# Substitutions in a nanobody designed against a DUF4258 protein

The target is a DUF4258 domain-containing protein from Paracoccus.

Target sequence: MKIVFDQDRPIVDAAEIAALLELDVSGFQDLMHSGKIRSIVERGEGEDEGKVRLTFQSPQWRVRLTCAPDGEVLTVTRAACSFP

Starting nanobody, numbered sequentially along the chain: QVQLVETGGGLVQPGGSLRLSCAASGFDISKANMGWARQVPGKGLEWVSYINEQYLTIYQDSVKGRFTISRDNAKSTVYLQMNSLKPEDTAVYYCATAGREGDDGGGGGSWGQGTQVTVSS

Structure prediction before any mutation:
């Protein structure tokens, strides 16, 4: 899986992220519109310089993708969300 | 108090381009996720694109590669550059904020009035 960057700005396909969150496209659309999908971009420093981590969180899952500078996805992790 | 005003719609031929603008007021868009949705005739409202505060963008598959969302936080404005337009892109396009405090899937100030885009020869 590969993430496209446009001038250091990550571009993501909705269908790919929806699948990782176990949502169909319409379910993903509803959660995105209602503000229940969080998205976070983190940029690496030091030894991780050039890497980017993308986090997408729904009510059910948190998915993190760690990307190389060229957009290659190095790791994908998924954790169930819980309410403490 | 939150206000979103869409402009830039119009009639355009297939293969043409339009740039939509969304002027936001009443809140700080630099801390908000922004997006575009559209009402296609005969279908429900569907989102088109989102951009988060860190410039991550997400596109619906049918517009990826043709549409580009951007933001100018200094002008409190979000844009949608639409290229290679097709008749099936005909819709009313709405600017939206996503993710409000306490939001259950709706908000009175989350949508503008819309701007009509018609792609026809």
């Amino acid at each position: 899986m590969k993430i496209v960057f446009d001038q250091d700005r990550p571009i993501v396909d909705a269908a790919e992220i929806a699948a990782l969150l176990e949502l169909d496209v319409s379910g993903f659309q509803d959660l995105m519109h209602s503000g229940k999908i969080r998205s976070i971009v983190e940029r690496g420093e030091g030894e991780d310089e050039g890497k980017v981590r993308l986090t997408f969180q729904s009510p059910q899952w948190r998915v993190r993708l760690t990307c190389a500078p060229d957009g290659e996805v190095l790791t994908v992790t998924r954790a169930a969300c819980s309410f403490p | 108090q939150v206000q979103l005003v869409e402009t830039g719609g119009g009639l355009v031929q297939p293969g043409g381009s339009l740039r939509l603008s969304c002027a936001a007021s009443g809140f700080d868009i630099s801390k908000a996720n922004m997006g575009w949705a559209r009402q296609v005739p005969g279908k429900g409202l569907e989102w088109v694109s989102y951009i988060n505060e860190q410039y991550l963008t997400i596109y619906q598959d049918s517009v990826k590669g043709r549409f580009t969302i951007s933001r100018d936080n200094a002008k409190s404005t979000v844009y949608l550059q639409m290229n290679s337009l097709k008749p099936e892109d005909t819709a009313v396009y709405y600017c939206a904020t996503a993710g409000r405090e306490g939001d259950d899937g709706g908000g009175g100030g989350s949508w503008g009035q819309g701007t009509q885009v018609t792609v026809s020869s």

Every structure and outcome described here is computed, and none comes from a binding experiment.

## The CDR2 surface

With N52V and T57Y, both in CDR2, predicted binding drops sharply. In the starting design, binder Asn52 hydrogen bonds to target Ser39 through both its side chain and its backbone. Binder Thr57 pairs backbone to backbone with target Pro10 and Val12. The mutant has no reliable modelled pose. Valine cannot make asparagine's side-chain bonds, a plausible cause, although the bulky tyrosine may also contribute.

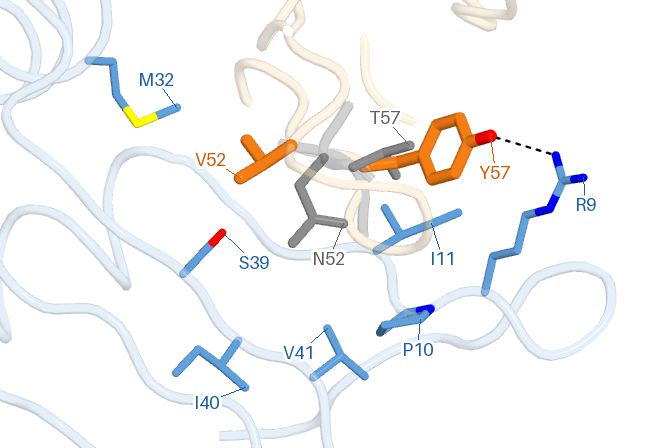
N52V and T57Y near target Pro10, Ile11 and Ser39, with old side chains gray, new ones orange and target residues blue. Only one of the repeated predictions is pictured each time, with dashes for its possible hydrogen bonds; the text follows the consensus of the predictions, so the two can differ.

On this prediction, L56Y with I58T would make binding much weaker. Binder Leu56 rests against target Pro10, Val41, Leu54 and Phe56, while binder Ile58 meets target Val12, Ala14 and Phe28. Both substitutions bring hydroxyl groups to this hydrophobic patch, which may explain why no dependable complex emerges.

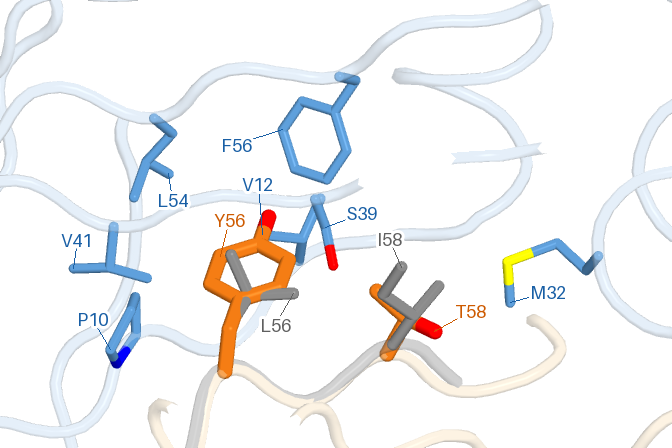
L56Y and I58T, overlaid on the earlier pose, near target Val12, Val41, Leu54 and Phe56.

## CDR3 and the CDR2 turn

All told, the D104N mutant is predicted to bind about as well as the starting design. Asp104, in the binder's CDR3, only grazes target Lys36, and asparagine only grazes target Arg38. So marginal a contact seems to depend little on charge.

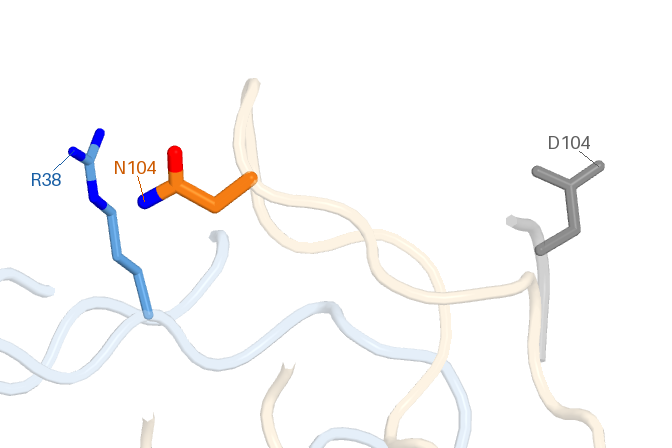
D104N beside target Arg38, with the old binder overlaid on the new pose.

The predicted affinity conferred by Y55H and L56I falls far below that of the starting design. Binder Tyr55 lies against target Arg9, next to the hydrophobic contacts of binder Leu56, but the mutant cannot be placed with confidence. Isoleucine branches closer to the backbone than leucine and may fit poorly despite its similar chemistry, though the histidine's effect cannot be separated.

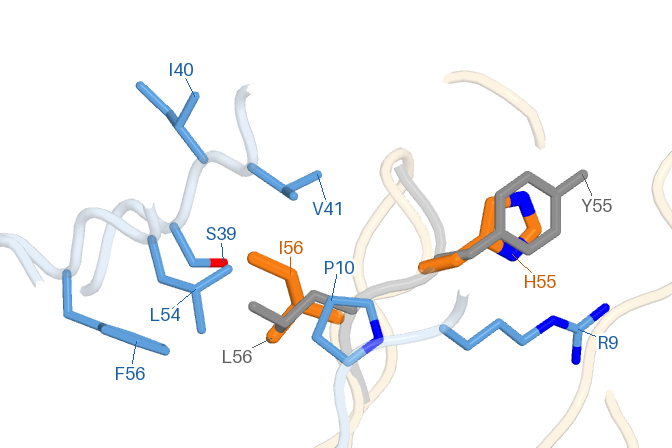
Y55H and L56I near target Arg9, Pro10, Val41 and Phe56.

Given Y55W and A98M, predicted binding rises, and this mutant becomes the current lead. Binder Trp55 keeps the contact with target Arg9, offering it a broader ring. In CDR3, Met98 brushes target Met32 and His33 much as alanine did, and neighbouring Gly99 gains a backbone hydrogen bond with target His33. Either substitution could be responsible for the improvement.

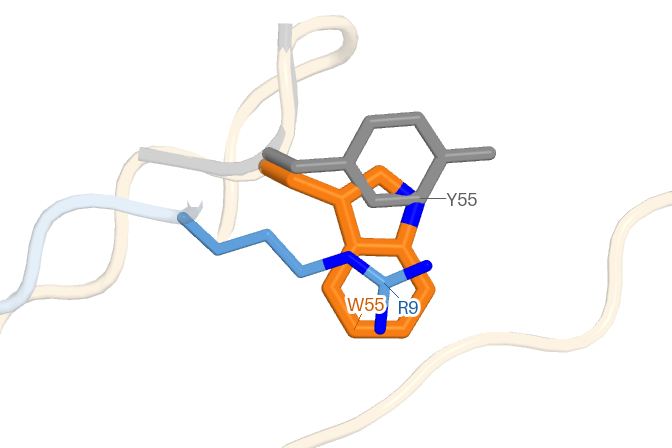
Y55W beside target Arg9.

Combining L56V with G99L is expected to weaken binding greatly, and the pose becomes uncertain. Valine has less reach than binder Leu56, which here touches target Pro10, Val12, Leu54 and Phe56. Leucine at binder position 99 also restricts a flexible backbone, perhaps disturbing its new bond to target His33.

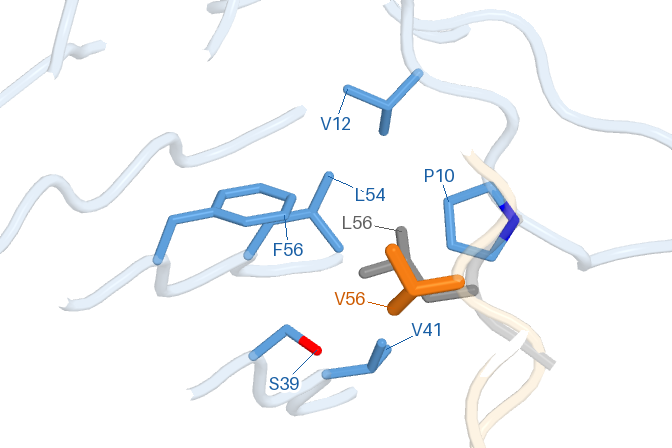
L56V among target Pro10, Val12, Leu54 and Phe56.

## The CDR2 strands

The Y50F and I58R mutant binds far more weakly in the prediction, with no trustworthy pose. In the current lead, binder Tyr50 touches target Met32 and hydrogen bonds to target Ser39, a bond phenylalanine cannot make. Arginine meanwhile puts a charge where binder Ile58 meets target Val12, Ala14, Phe28 and Met32. Both changes could be costly.

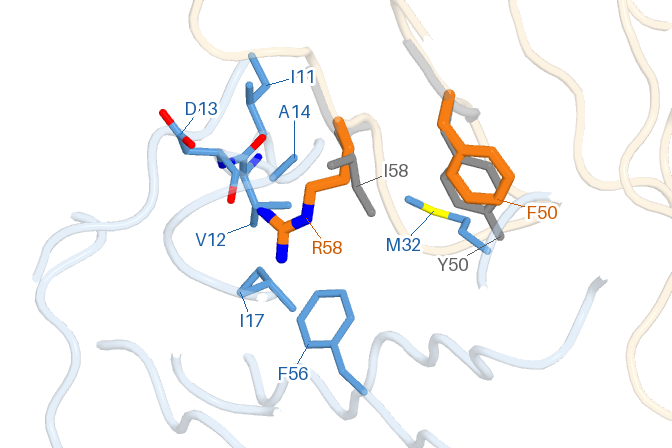
Y50F and I58R, overlaid on the earlier pose, near target Val12, Ala14 and Met32.

The computed affinity with T57I roughly equals that of the current lead, which is retained. Isoleucine gives up threonine's side-chain hydrogen bond to the backbone of target Pro10 but gains contact with target Ile11, and the binder's framework Trp47 now touches target Ala14. Backbone pairing with target Pro10 and Val12 survives, suggesting that it matters more than the hydroxyl.

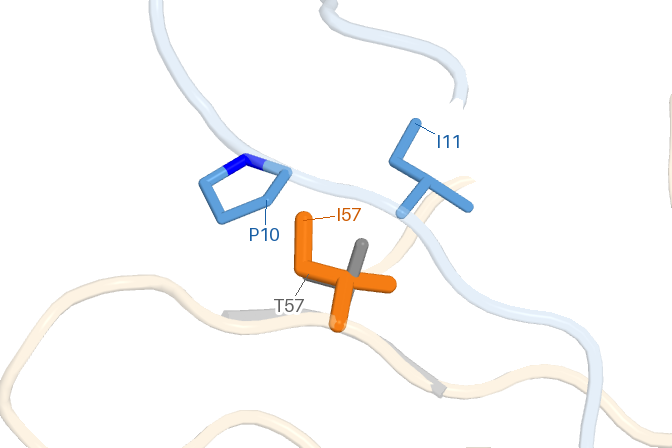
T57I beside target Pro10 and Ile11.

With N52D alone, predicted binding falls steeply and no convincing complex forms. Aspartate is nearly the shape of asparagine, but it is charged and lacks the amide's hydrogen-bond donor. The likely inference is that target Ser39 needs that donor, or tolerates a nearby charge poorly.

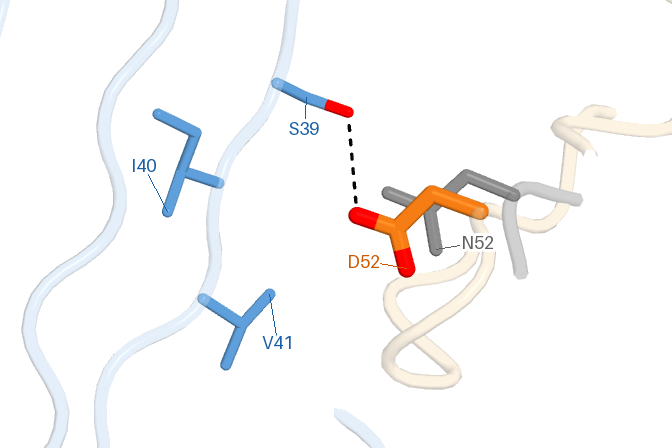
N52D beside target Ser39, Ile40 and Val41.

On this prediction, Y59I with G105D would make binding stronger, and both substitutions enter the current lead. Like tyrosine, binder Ile59 touches target Ile11 and pairs with the backbone of target Val12 and Ala14. Binder Thr57 trades its side-chain bond to target Pro10 for contact with target Ile11, and binder Ile58 reaches target Phe56. CDR3 position 105 makes no lasting contact before or after. Closer packing along the strand may explain the gain, but neither substitution is tested alone.

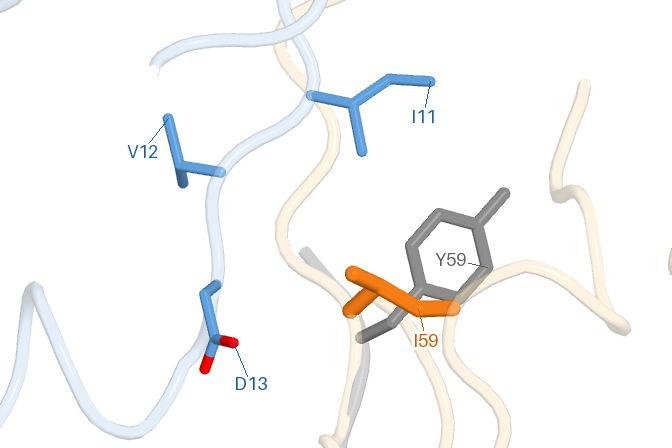
Y59I beside target Ile11, Val12 and Asp13.

## Around target His33

Overall, the M98I mutant is predicted to bind no differently and is not carried forward. Binder Met98 by now rests against target His33, and isoleucine does the same. Either hydrophobic shape appears to serve.

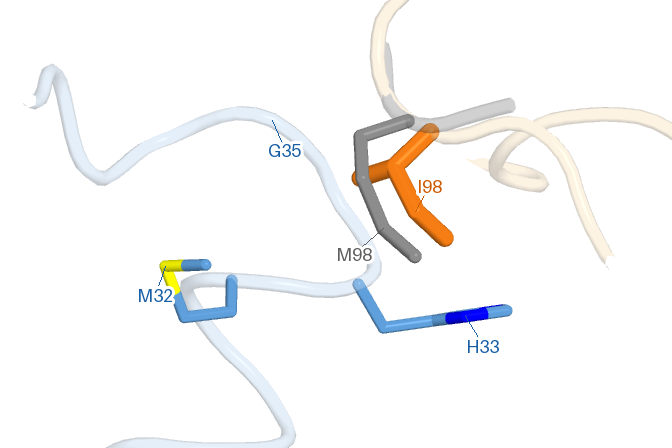
M98I near target Met32, His33 and Gly35.

The expected affinity with D28T and G109S about matches that of the current lead, which stays unchanged. Position 28, in the binder's CDR1, has no persistent target contact with either residue. In CDR3, Ser109 hydrogen bonds to the backbone of target His33, which glycine merely brushed. An added bond need not help, perhaps because it replaces one with water.

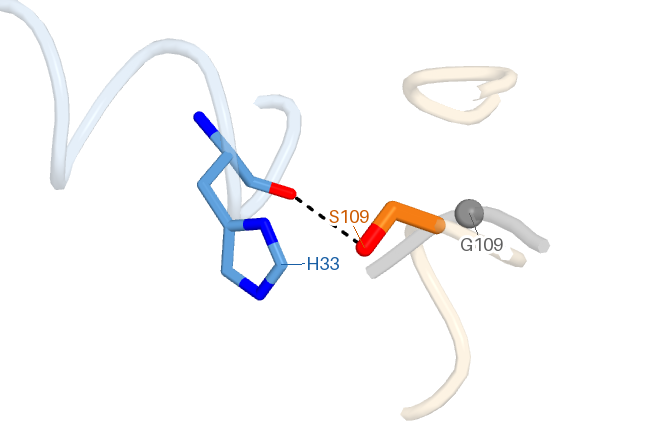
G109S beside target His33.

## The hydrophobic patch and its borders

Given N52L and I58F, predicted binding drops heavily, and the binder's placement becomes unreliable. Leucine cannot reproduce the hydrogen bonds of binder Asn52 to target Ser39, which fits the earlier results with valine and aspartate. Phenylalanine keeps binder position 58 hydrophobic, but may be too bulky for the space among target Val12, Ala14, Phe28 and Phe56.

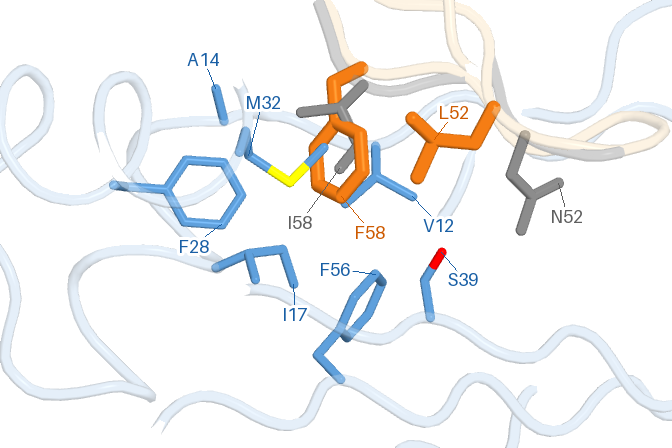
N52L and I58F near target Val12, Phe28, Ser39 and Phe56.

I59W is expected to leave binding essentially unchanged, so isoleucine stays. Tryptophan preserves the backbone pairing and the contact with target Ile11, and extends to target Asp13. However, binder Thr57 loses contact with target Ile11, and binder Ile58 with target Phe56. These gains and losses may cancel.

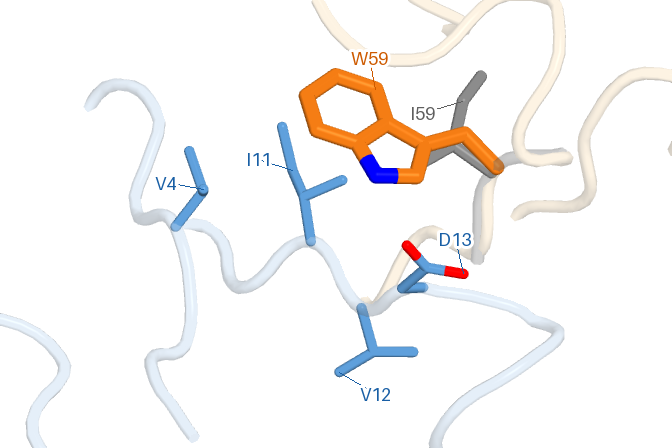
I59W beside target Ile11, Val12 and Asp13.

All told, the L56R and M98D mutant is predicted to bind far more weakly. Charged groups replace binder Leu56, against target Pro10, Val41, Leu54 and Phe56, and binder Met98, against target His33. No credible pose results. Removing either charge from water would probably be expensive, particularly at the hydrophobic patch.

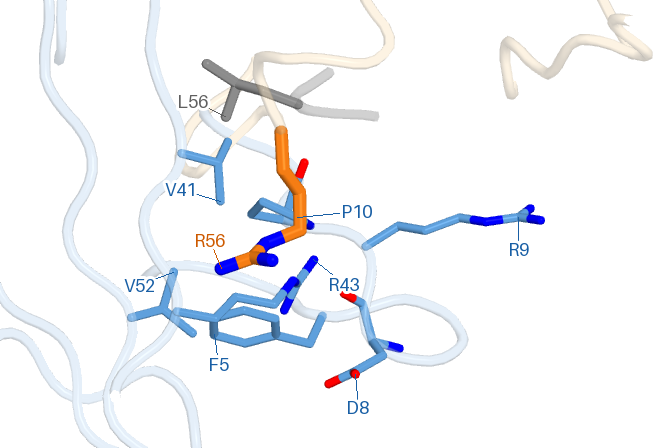
L56R, overlaid on the earlier pose, near target Arg9, Pro10, Val41 and Arg43.

The predicted affinity conferred by W55Q is level with that of the current lead, which keeps tryptophan. Glutamine still lies against target Arg9, so an aromatic ring appears unnecessary here. A salt bridge between binder Glu101 and target Arg38 disappears without evident net cost.

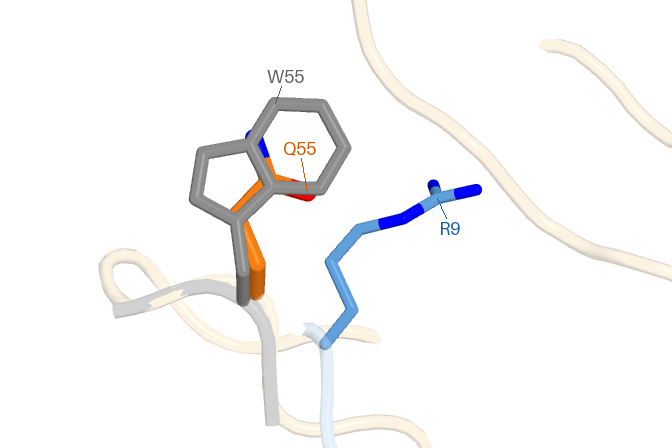
W55Q beside target Arg9.

With A32Y, in the binder's CDR1, predicted binding rises, and the mutant becomes the current lead. Neither alanine nor tyrosine makes steady contact with the target, and the salt bridge from binder Glu101 to target Arg38 is lost here too. The contacts do not explain the gain, although an indirect effect on the binder's loops is possible.

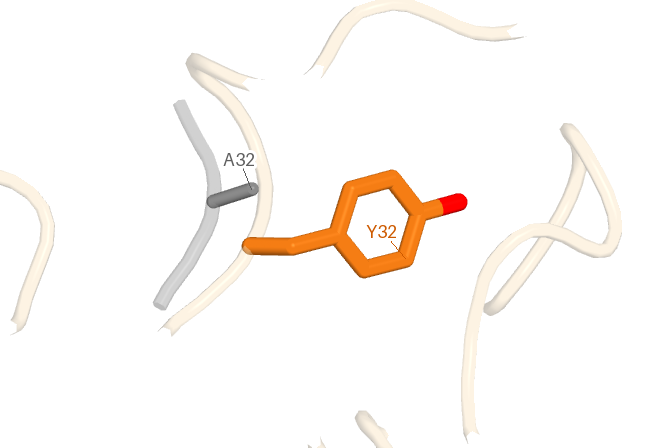
Close-up of A32Y, with no target residue near enough to be drawn.

On this prediction, L56H with I58T would make binding much weaker. In the current lead, binder Leu56 and Ile58 together cover target Pro10, Val12, Ala14, Phe28, Met32, Val41, Leu54 and Phe56. Histidine and threonine are more polar and presumably suit that surface poorly, and the mutant finds no well-defined pose.

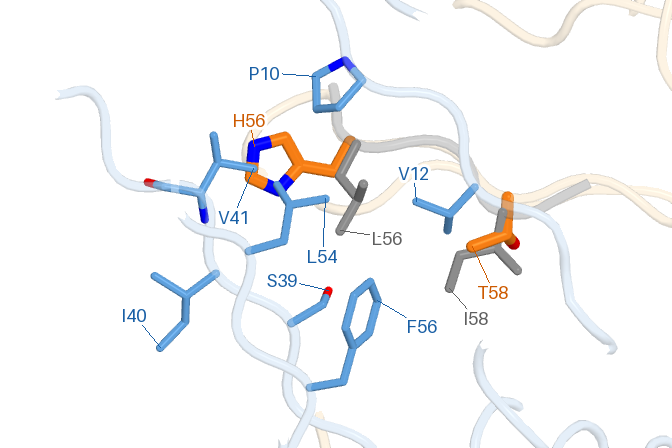
L56H and I58T, overlaid on the earlier pose, near target Val12, Val41, Leu54 and Phe56.

The W55R and R100P mutant is predicted to bind more weakly and is set aside. Binder Arg55 still touches target Arg9, but now brings two positive charges together. In CDR3, proline removes the faint contact of Arg100 with target Gly35 and stiffens the backbone next to binder Gly99. Since neutral glutamine is tolerated at position 55, repulsion is a reasonable explanation, though the proline may share responsibility.

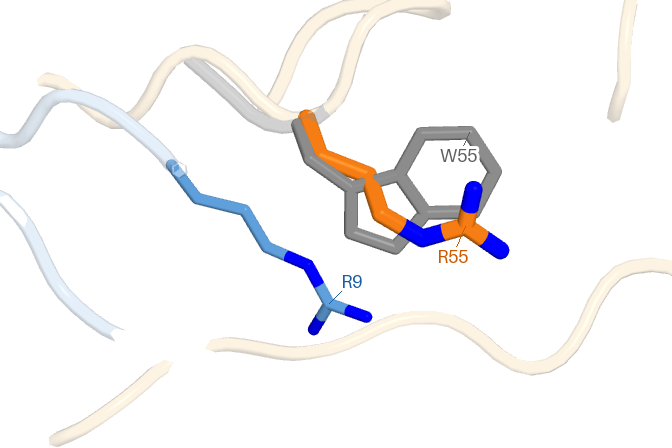
W55R beside target Arg9.

## The assembled interface

The best design overall carries A32Y, Y55W, Y59I, A98M and G105D. Its predicted binding is far stronger than that of the starting nanobody, and its interface is modelled with confidence.

Final sequence: QVQLVETGGGLVQPGGSLRLSCAASGFDISKYNMGWARQVPGKGLEWVSYINEQWLTIIQDSVKGRFTISRDNAKSTVYLQMNSLKPEDTAVYYCATMGREGDDDGGGGSWGQGTQVTVSS

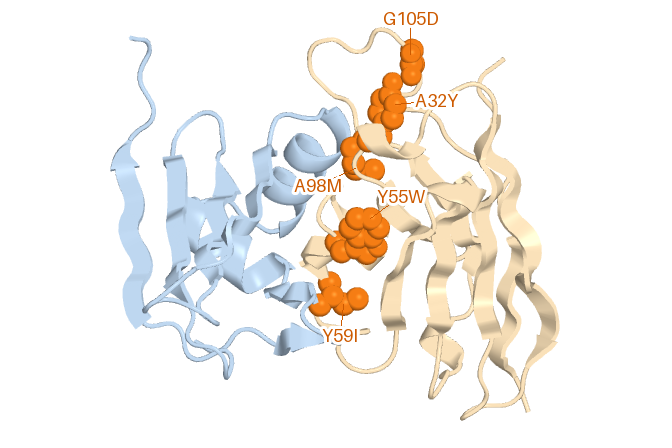
The final complex, with the target pale blue, the binder pale orange and the side chains that differ from the start as orange spheres.

## What this target wants from a binder

The predictions favor a CDR2 that pairs with the target's strand at Pro10, Val12 and Ala14 and fills the adjoining hydrophobic patch. Binder Leu56 and Ile58 supply that packing and are best kept. Every mutant altering either fares far worse in the predictions, even with hydrophobic replacements, although each also carries a second substitution. The clearest single preference is for Asn52, whose neutral amide bonds to target Ser39.

Binder positions 57 and 59 bond through their backbones and allow more variety: threonine or isoleucine at 57, and isoleucine or tryptophan at 59, beside target Ile11. Position 55 accepts a neutral side chain, such as tryptophan or glutamine, against target Arg9. Around target His33, the models favor methionine or isoleucine at binder position 98 and a backbone bond from Gly99, alongside framework Trp47 and Trp111. Binder Tyr50 against target Met32 and binder Gln54 against target Val41 persist throughout to the final design, and Tyr32 improves predicted binding without steady contact.

The changes to avoid, on these predictions, are polar, charged or differently shaped residues at binder positions 56 and 58, loss of the amide at 52, and probably a positive charge facing target Arg9.